# Editing a minibinder for UDP-glycosyltransferase 87A2

The target was UDP-glycosyltransferase 87A2 from Pentapetalae.

Target sequence: MNSAKTEPSTICHMVAMPYPGRGHINAMMNSCKLLASKSTDILISFVITEEWLGFIGSDPKPANIRFATVPNCIPSEKGRGKDFAGFVKAVNTKMEAPFEELLDRLEPPVKAIVADTYIYWPIALGNRKNIPVASLFPMPAMVFSMFYHFELIVQNRHFPVDLSGTFWFFCLFGFWERYM

Starting binder: SLEDYFATLSPEEHRRLMARLLREHRRVLKEGAENEDPPDIFAALGALDDIISRLGIFMFFRANQ

Computed backbone of the complex, before any changes:
């Protein structure tokens, strides 16, 4: 039987929300590429600022990963290293509203969010919109973990049992340059 | 060593510890965002990142034995 000719018509639209820094964006993109390689039924909208689209918009990526942008509502990457705490604060206070606006207009409707652990607001946002949220921790080389929030995981009952296989695919994707 | 401590824990205890560490990580971020004059969160996040990373690596290799 040729499953490619009888594929389901349903696409699982996932949004990826990295913390806007080179290493975190690379880690999230690498995880998204691994997910995309495992299924053609997944569409990933990879959310970045307009500034970051300028930096990486022409980078090669799978056809089922696309960029989606929010306005430049946080300080420029060029100054990020000068005030770490201020940059983290800006991401966690200024990006939610533009992200929610984008989320509401994305098509097809978004079924899941994967957000960086350096961003705390997606959890409450997902609960409000009834969209499950997973937090991605950019870990040192050879390990990359996706940690689903227990409230949604317990309600769904699928992820705690299935995570060992999925977890290892993400954990094998390297973060060599950032955390060793 | 921290890894020696991790070795004394069951897989369920590892998952509970990781959940606690991730909750603390979120608390530090929220505290930093909500204060007008936030504390320096760099050291706290750095320490949590180190512990979370080492636990995650330990859990990964334990699961592959």
């Amino acid at each position: 039987m040729n499953s490619a000719k009888t594929e389901p018509s349903t696409i699982c639209h996932m949004v990826a929300m990295p913390y806007p820094g080179r290493g975190h964006i690379n880690a999230m993109m690498n995880s998204c590429k691994l997910l995309a390689s495992k299924s053609t039924d997944i569409l990933i909208s990879f959310v970045i600022t307009e500034e970051w689209l300028g930096f990486i918009g022409s980078d090669p990526k799978p056809a089922n990963i696309r960029f989606a942008t929010v306005p430049n509502c946080i300080p420029s990457e060029k100054g990020r290293g000068k005030d770490f705490a201020g940059f983290v604060k800006a991401v966690n206070t200024k990006m939610e509203a533009p992200f929610e606006e984008l989320l509401d207009r994305l098509e097809p409707p978004v079924k899941a969010i994967v957000a960086d652990t350096y961003i705390y607001w997606p959890i409450a946002l997902g609960n409000r919109k009834n969209i499950p949220v997973a937090s991605l921790f950019p870990m040192p080389a050879m390990v990359f973990s996706m940690f689903y929030h227990f409230e949604l995981i317990v309600q769904n009952r699928h992820f705690p049992v299935d995570l060992s296989g999925t977890f290892w695919f993400f954990c094998l994707f390297g973060f060599w340059e950032r955390y060793m | 060593s921290l890894e020696d401590y991790f070795a004394t824990l069951s897989p369920e205890e590892h998952r509970r510890l990781m959940a606690r560490l991730l909750r603390e990580h979120r608390r530090v971020l929220k505290e930093g965002a909500e204060n007008e004059d936030p504390p320096d969160i760099f050291a706290a996040l750095g320490a949590l990142d180190d512990i979370i990373s080492r636990l995650g690596i330990f859990m990964f290799f334990r699961a592959n034995q």

All structures and changes in binding were computed predictions, with no measurement to confirm them.

## Around target F137 and Y120

The starting binder served as the first template. The first design made the edit I52L in its third helix, where isoleucine rested against target F137. This was predicted to diminish binding greatly, and the binder could not be placed reliably. Leucine is just as hydrophobic but branches farther from the backbone, so shape probably mattered here.

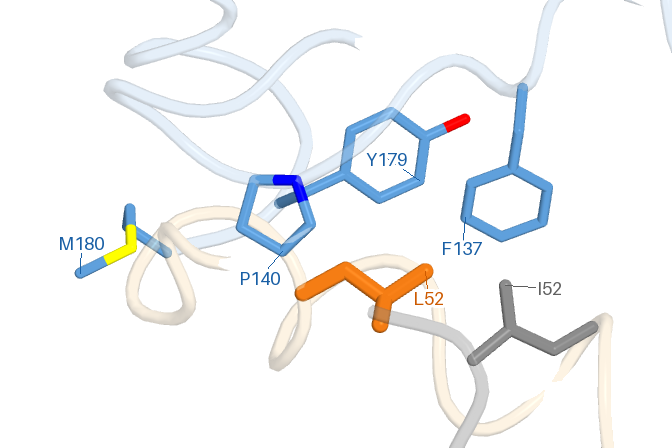
I52L laid onto the template's pose near target F137 and P140, with the old side chain gray, the new one orange and target residues blue. Throughout, dashed lines are the polar contacts of just the one model drawn; the discussion ignores those that don't recur across predictions.

A33V enlarged an alanine in the binder's second helix that touched target Y120. The design was predicted to bind more tightly and became the template. Valine kept Y120 and added target N92, perhaps by filling spare room. As the pose shifted, binder F42 gained target A85 and V88, while binder I41 and L45 lost target V88 and F84, respectively.

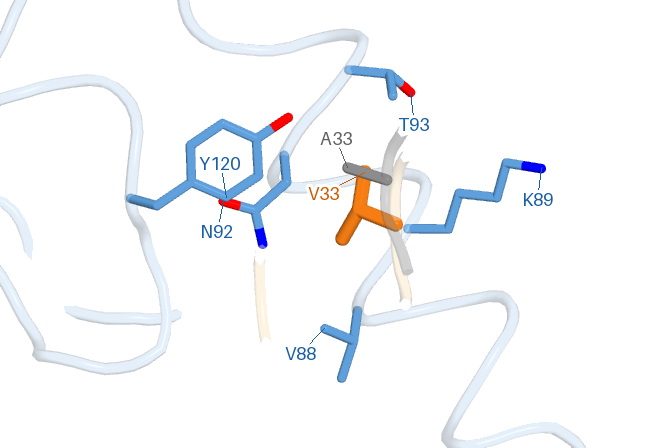
A33V beside target N92 and Y120.

## The ends of the binder's helices

Next came P38F, F60D and F61N in the third helix. Of the old residues, only F60 had a steady partner, target F169. The combination was predicted to boost binding, and all three edits were carried forward. In a shifted pose, F38 lay against target A85, V88 and K89, D60 grazed target M146, and N61 had no lasting contact. An aromatic ring covering the target helix was a plausible cause, though this design did not isolate it.

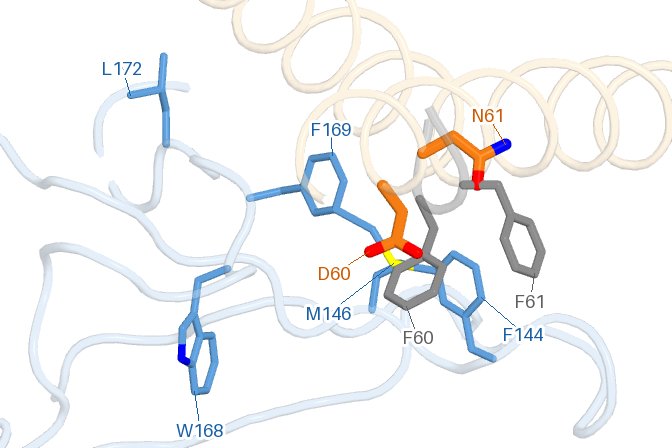
F60D and F61N near target M146 and F169.

R15Q replaced a second-helix arginine that had no steady target contact. The edit was predicted to be harmless but no help, so the template stayed. The pose moved and glutamine only brushed target Y179, apparently too lightly to matter.

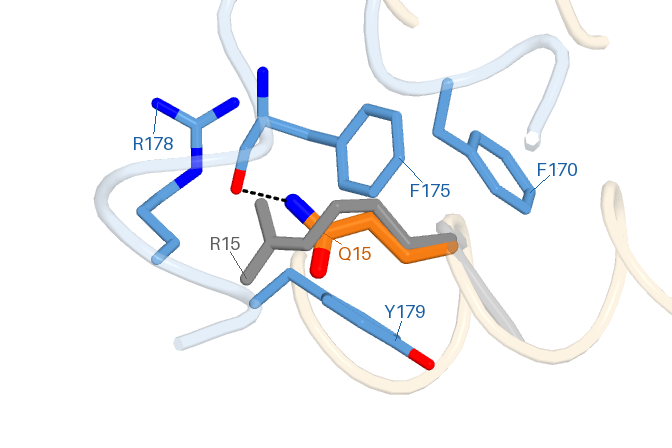
R15Q near target R178 and Y179, with the old binder laid onto the new pose.

I41M changed a third-helix residue that by now had no consistent partner. It was predicted to stabilize the complex and joined the template. Methionine just reached target V88, which binder F38 lost as the pose adjusted. A flexible side chain may have fitted better, but these contacts did not clearly explain the gain.

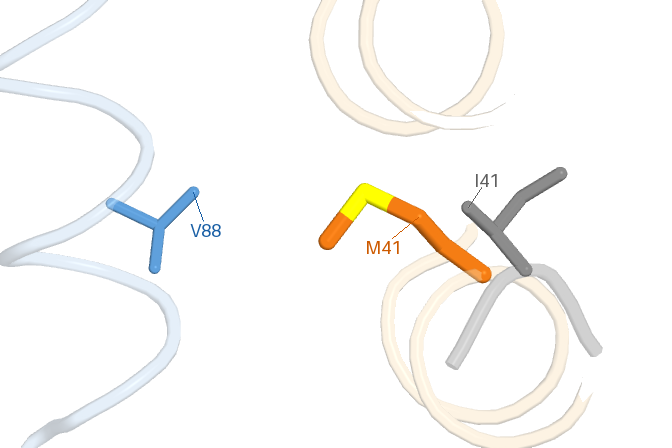
I41M beside target V88.

Another design combined R15A, F38D and G56A. In the template, R15 had no steady partner, F38 leaned on target A85 and K89, and G56 skimmed target S145. The result was expected to be a much weaker binder and was set aside. Neither A15 nor D38 held a contact, A56 grazed target V143, and binder R26 lost target Y120 in the altered pose. Trading the ring at 38 for a small, charged group seemed the likeliest cost.

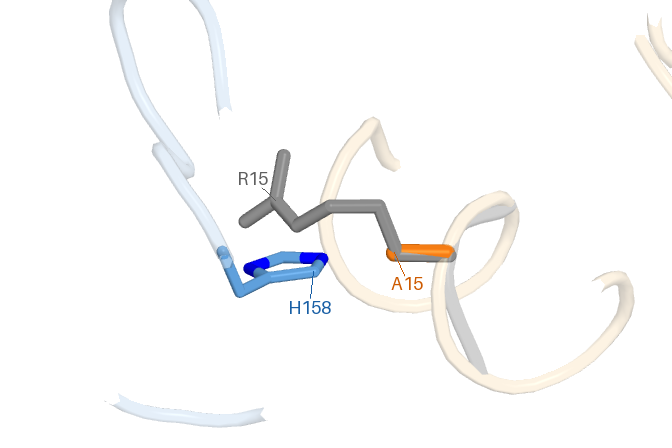
R15A near target H158, with the old binder laid onto the new pose.

D60F put phenylalanine back where the binder's aspartate lightly touched target F144. Predicted binding was about unchanged, and D60 stayed. The pose shifted and the ring met target F169 again, suggesting that this hydrophobic contact added little.

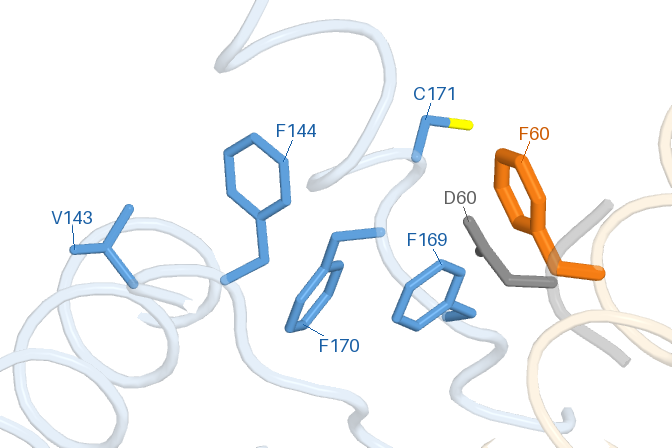
D60F near target F144 and F169.

## The target's T117 to Y120 loop

L29Q altered a second-helix leucine nestled against target Y118, I119 and Y120. The design was predicted to bind far more weakly and was dropped. No dependable pose emerged. Glutamine's amide needs hydrogen-bond partners, which probably made it a poor substitute among these aromatic and aliphatic side chains.

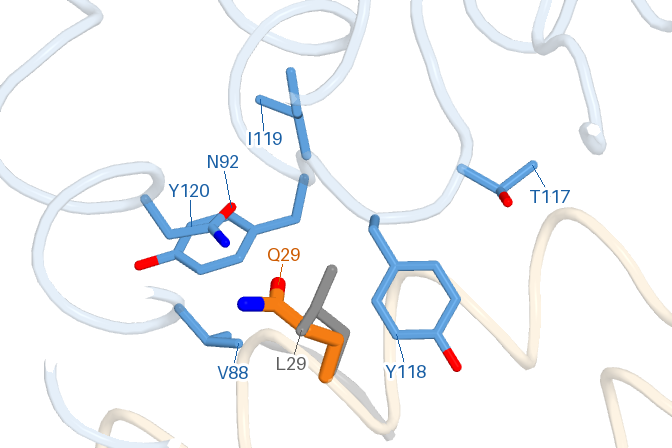
L29Q laid onto the template's pose beside target Y118, I119 and Y120.

P11L, R15Q and H25E came together in the second helix, where H25 sat against target T117 and Y118 and the other two lacked steady contacts. The set was predicted to be harmful and was not kept. In the new pose, L11 remained free, Q15 met target F169, and E25 only skimmed target T117, Y118 and F137. Binder L45 also lost Y118. Since R15Q alone had been neutral, losing histidine's ring beside the tyrosine was the more likely cause.

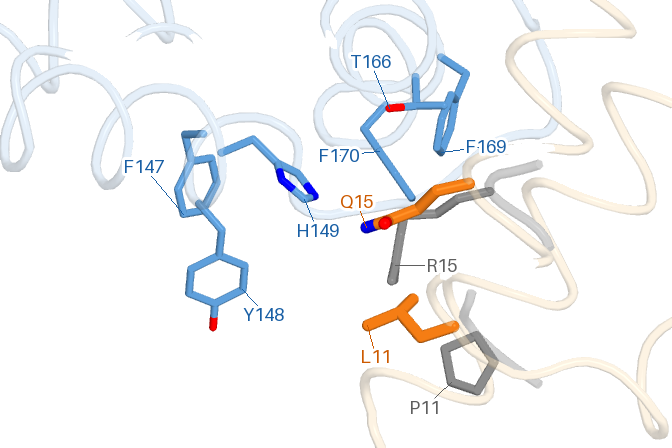
R15Q and P11L near target F147, Y148 and F169.

The next edits were L29K, D49H and D60L. Binder L29 contacted target Y118 through Y120, D49 hydrogen-bonded to target Y118 and lay against it and F137, and D60 brushed target F144. Together they were predicted to destabilize the complex severely, leaving the template as it was. There was no trustworthy pose to inspect. A charge in leucine's hydrophobic site, the loss of aspartate's hydrogen bond, or both could have been responsible.

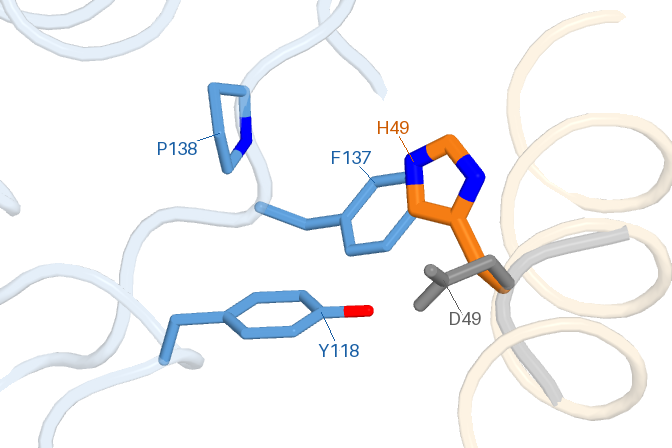
D49H laid onto the template's pose beside target Y118 and F137.

## The target's A85 helix and the Y120 and M139 loops

E12H, F38Q and D60R replaced, respectively, a binder glutamate with no steady partner, the ring on target A85 and K89, and the aspartate near target F144. A much weaker binder was expected, and none of the edits was retained. With the pose shifted, H12 and Q38 made no lasting contact, and R60 just reached target A141. This was the second large setback to include removing F38, which pointed to that ring without proving its role.

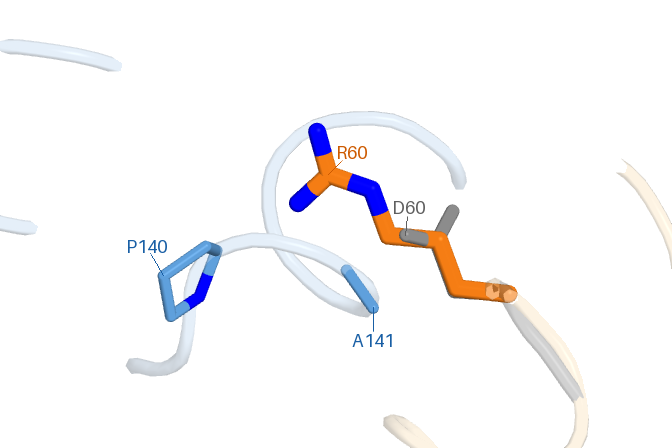
D60R near target P140 and A141, with the old binder laid onto the new pose.

K30M swapped a second-helix lysine lying against target Y120. It was predicted to diminish binding, so lysine remained. Methionine touched the same tyrosine, leaving the loss unexplained by contacts alone. One possibility was that lysine's positive charge interacted favorably with the aromatic ring.

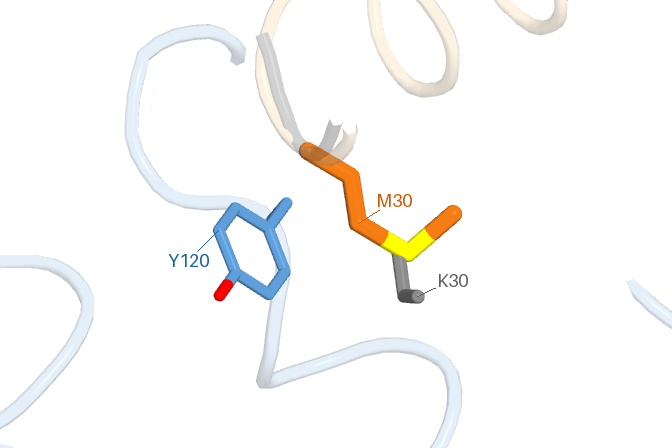
K30M beside target Y120.

G56Y placed a tyrosine in the third helix where glycine had grazed target S145. This design was predicted to bind more weakly and was passed over. Tyrosine settled against target M139, but the pose changed, perhaps because its bulk was hard to accommodate.

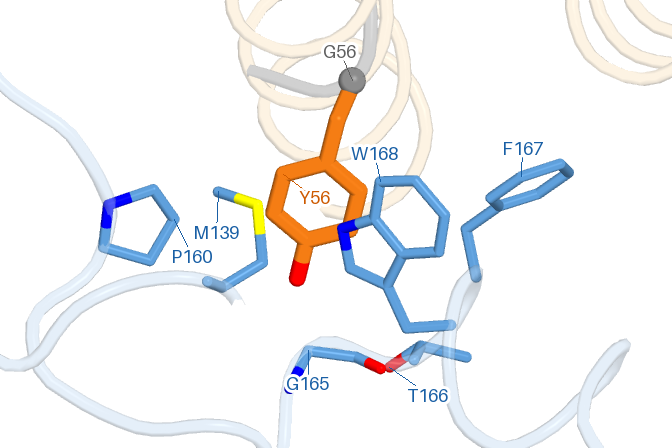
G56Y near target M139 and W168, with the old binder laid onto the new pose.

With L29S, serine replaced the binder leucine on target Y118, I119 and Y120. The edit was predicted to be very harmful, and leucine was kept. Again the binder had no reliable placement. Serine, glutamine and lysine differ in size and charge, so the shared problem was probably lost hydrophobic packing.

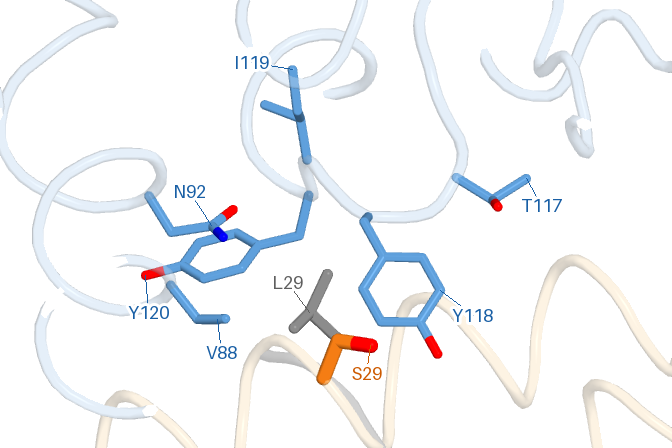
L29S laid onto the template's pose beside target Y118, I119 and Y120.

R15P, G56A and D60A changed the binder's unpartnered arginine and the residues that brushed target S145 and F144. The trio was predicted to be harmless, with no real gain, and the template stood. In a shifted pose, P15 had no steady contact, A56 rested on target M139, and A60 grazed target M142. These positions appeared fairly tolerant, which further implicated F38D in the earlier design containing G56A.

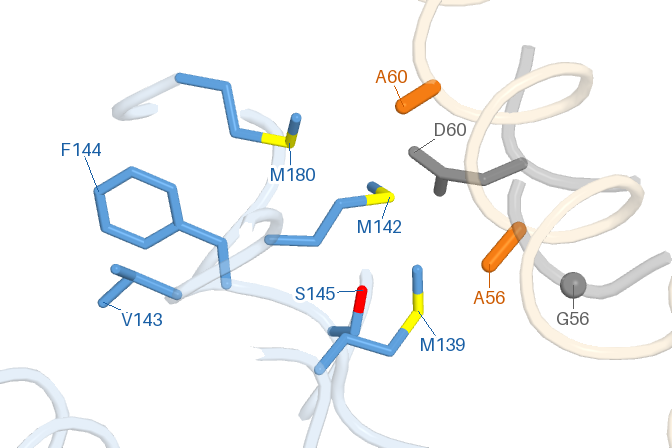
D60A and G56A near target M139, M142, F144 and S145.

## The whole interface

The best design was the template carrying A33V, P38F, I41M, F60D and F61N. It was predicted to bind far more tightly than the start, and its interface was modelled with confidence.

Final binder: SLEDYFATLSPEEHRRLMARLLREHRRVLKEGVENEDFPDMFAALGALDDIISRLGIFMDNRANQ

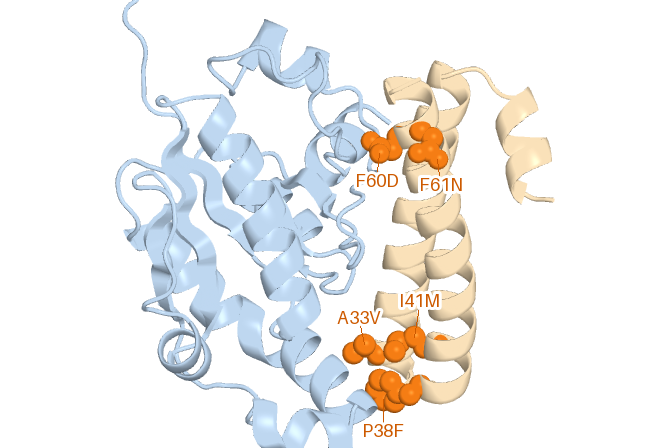
The final complex, with the target pale blue, the binder pale orange and side chains that differ from the start shown as orange spheres.

The predictions favored close packing around target Y118, Y120 and F137. On the binder, that meant hydrophobic leucine at 29, isoleucine over leucine at 52, valine over alanine at 33, and lysine over methionine at 30. Combined edits gave less direct support for histidine at 25 and a hydrogen-bonding aspartate at 49.

Against the target helix bearing A85, V88 and K89, they favored methionine at binder position 41 and probably an aromatic ring at 38. Binder F42 also packed there and E36 formed a salt bridge with K89, though neither was edited. Binder positions 15 and 60 accepted varied side chains. The changes to avoid, by these predictions, were polar or charged residues at 29 and probably 38, altered branching at 52, and a bulky ring at 56.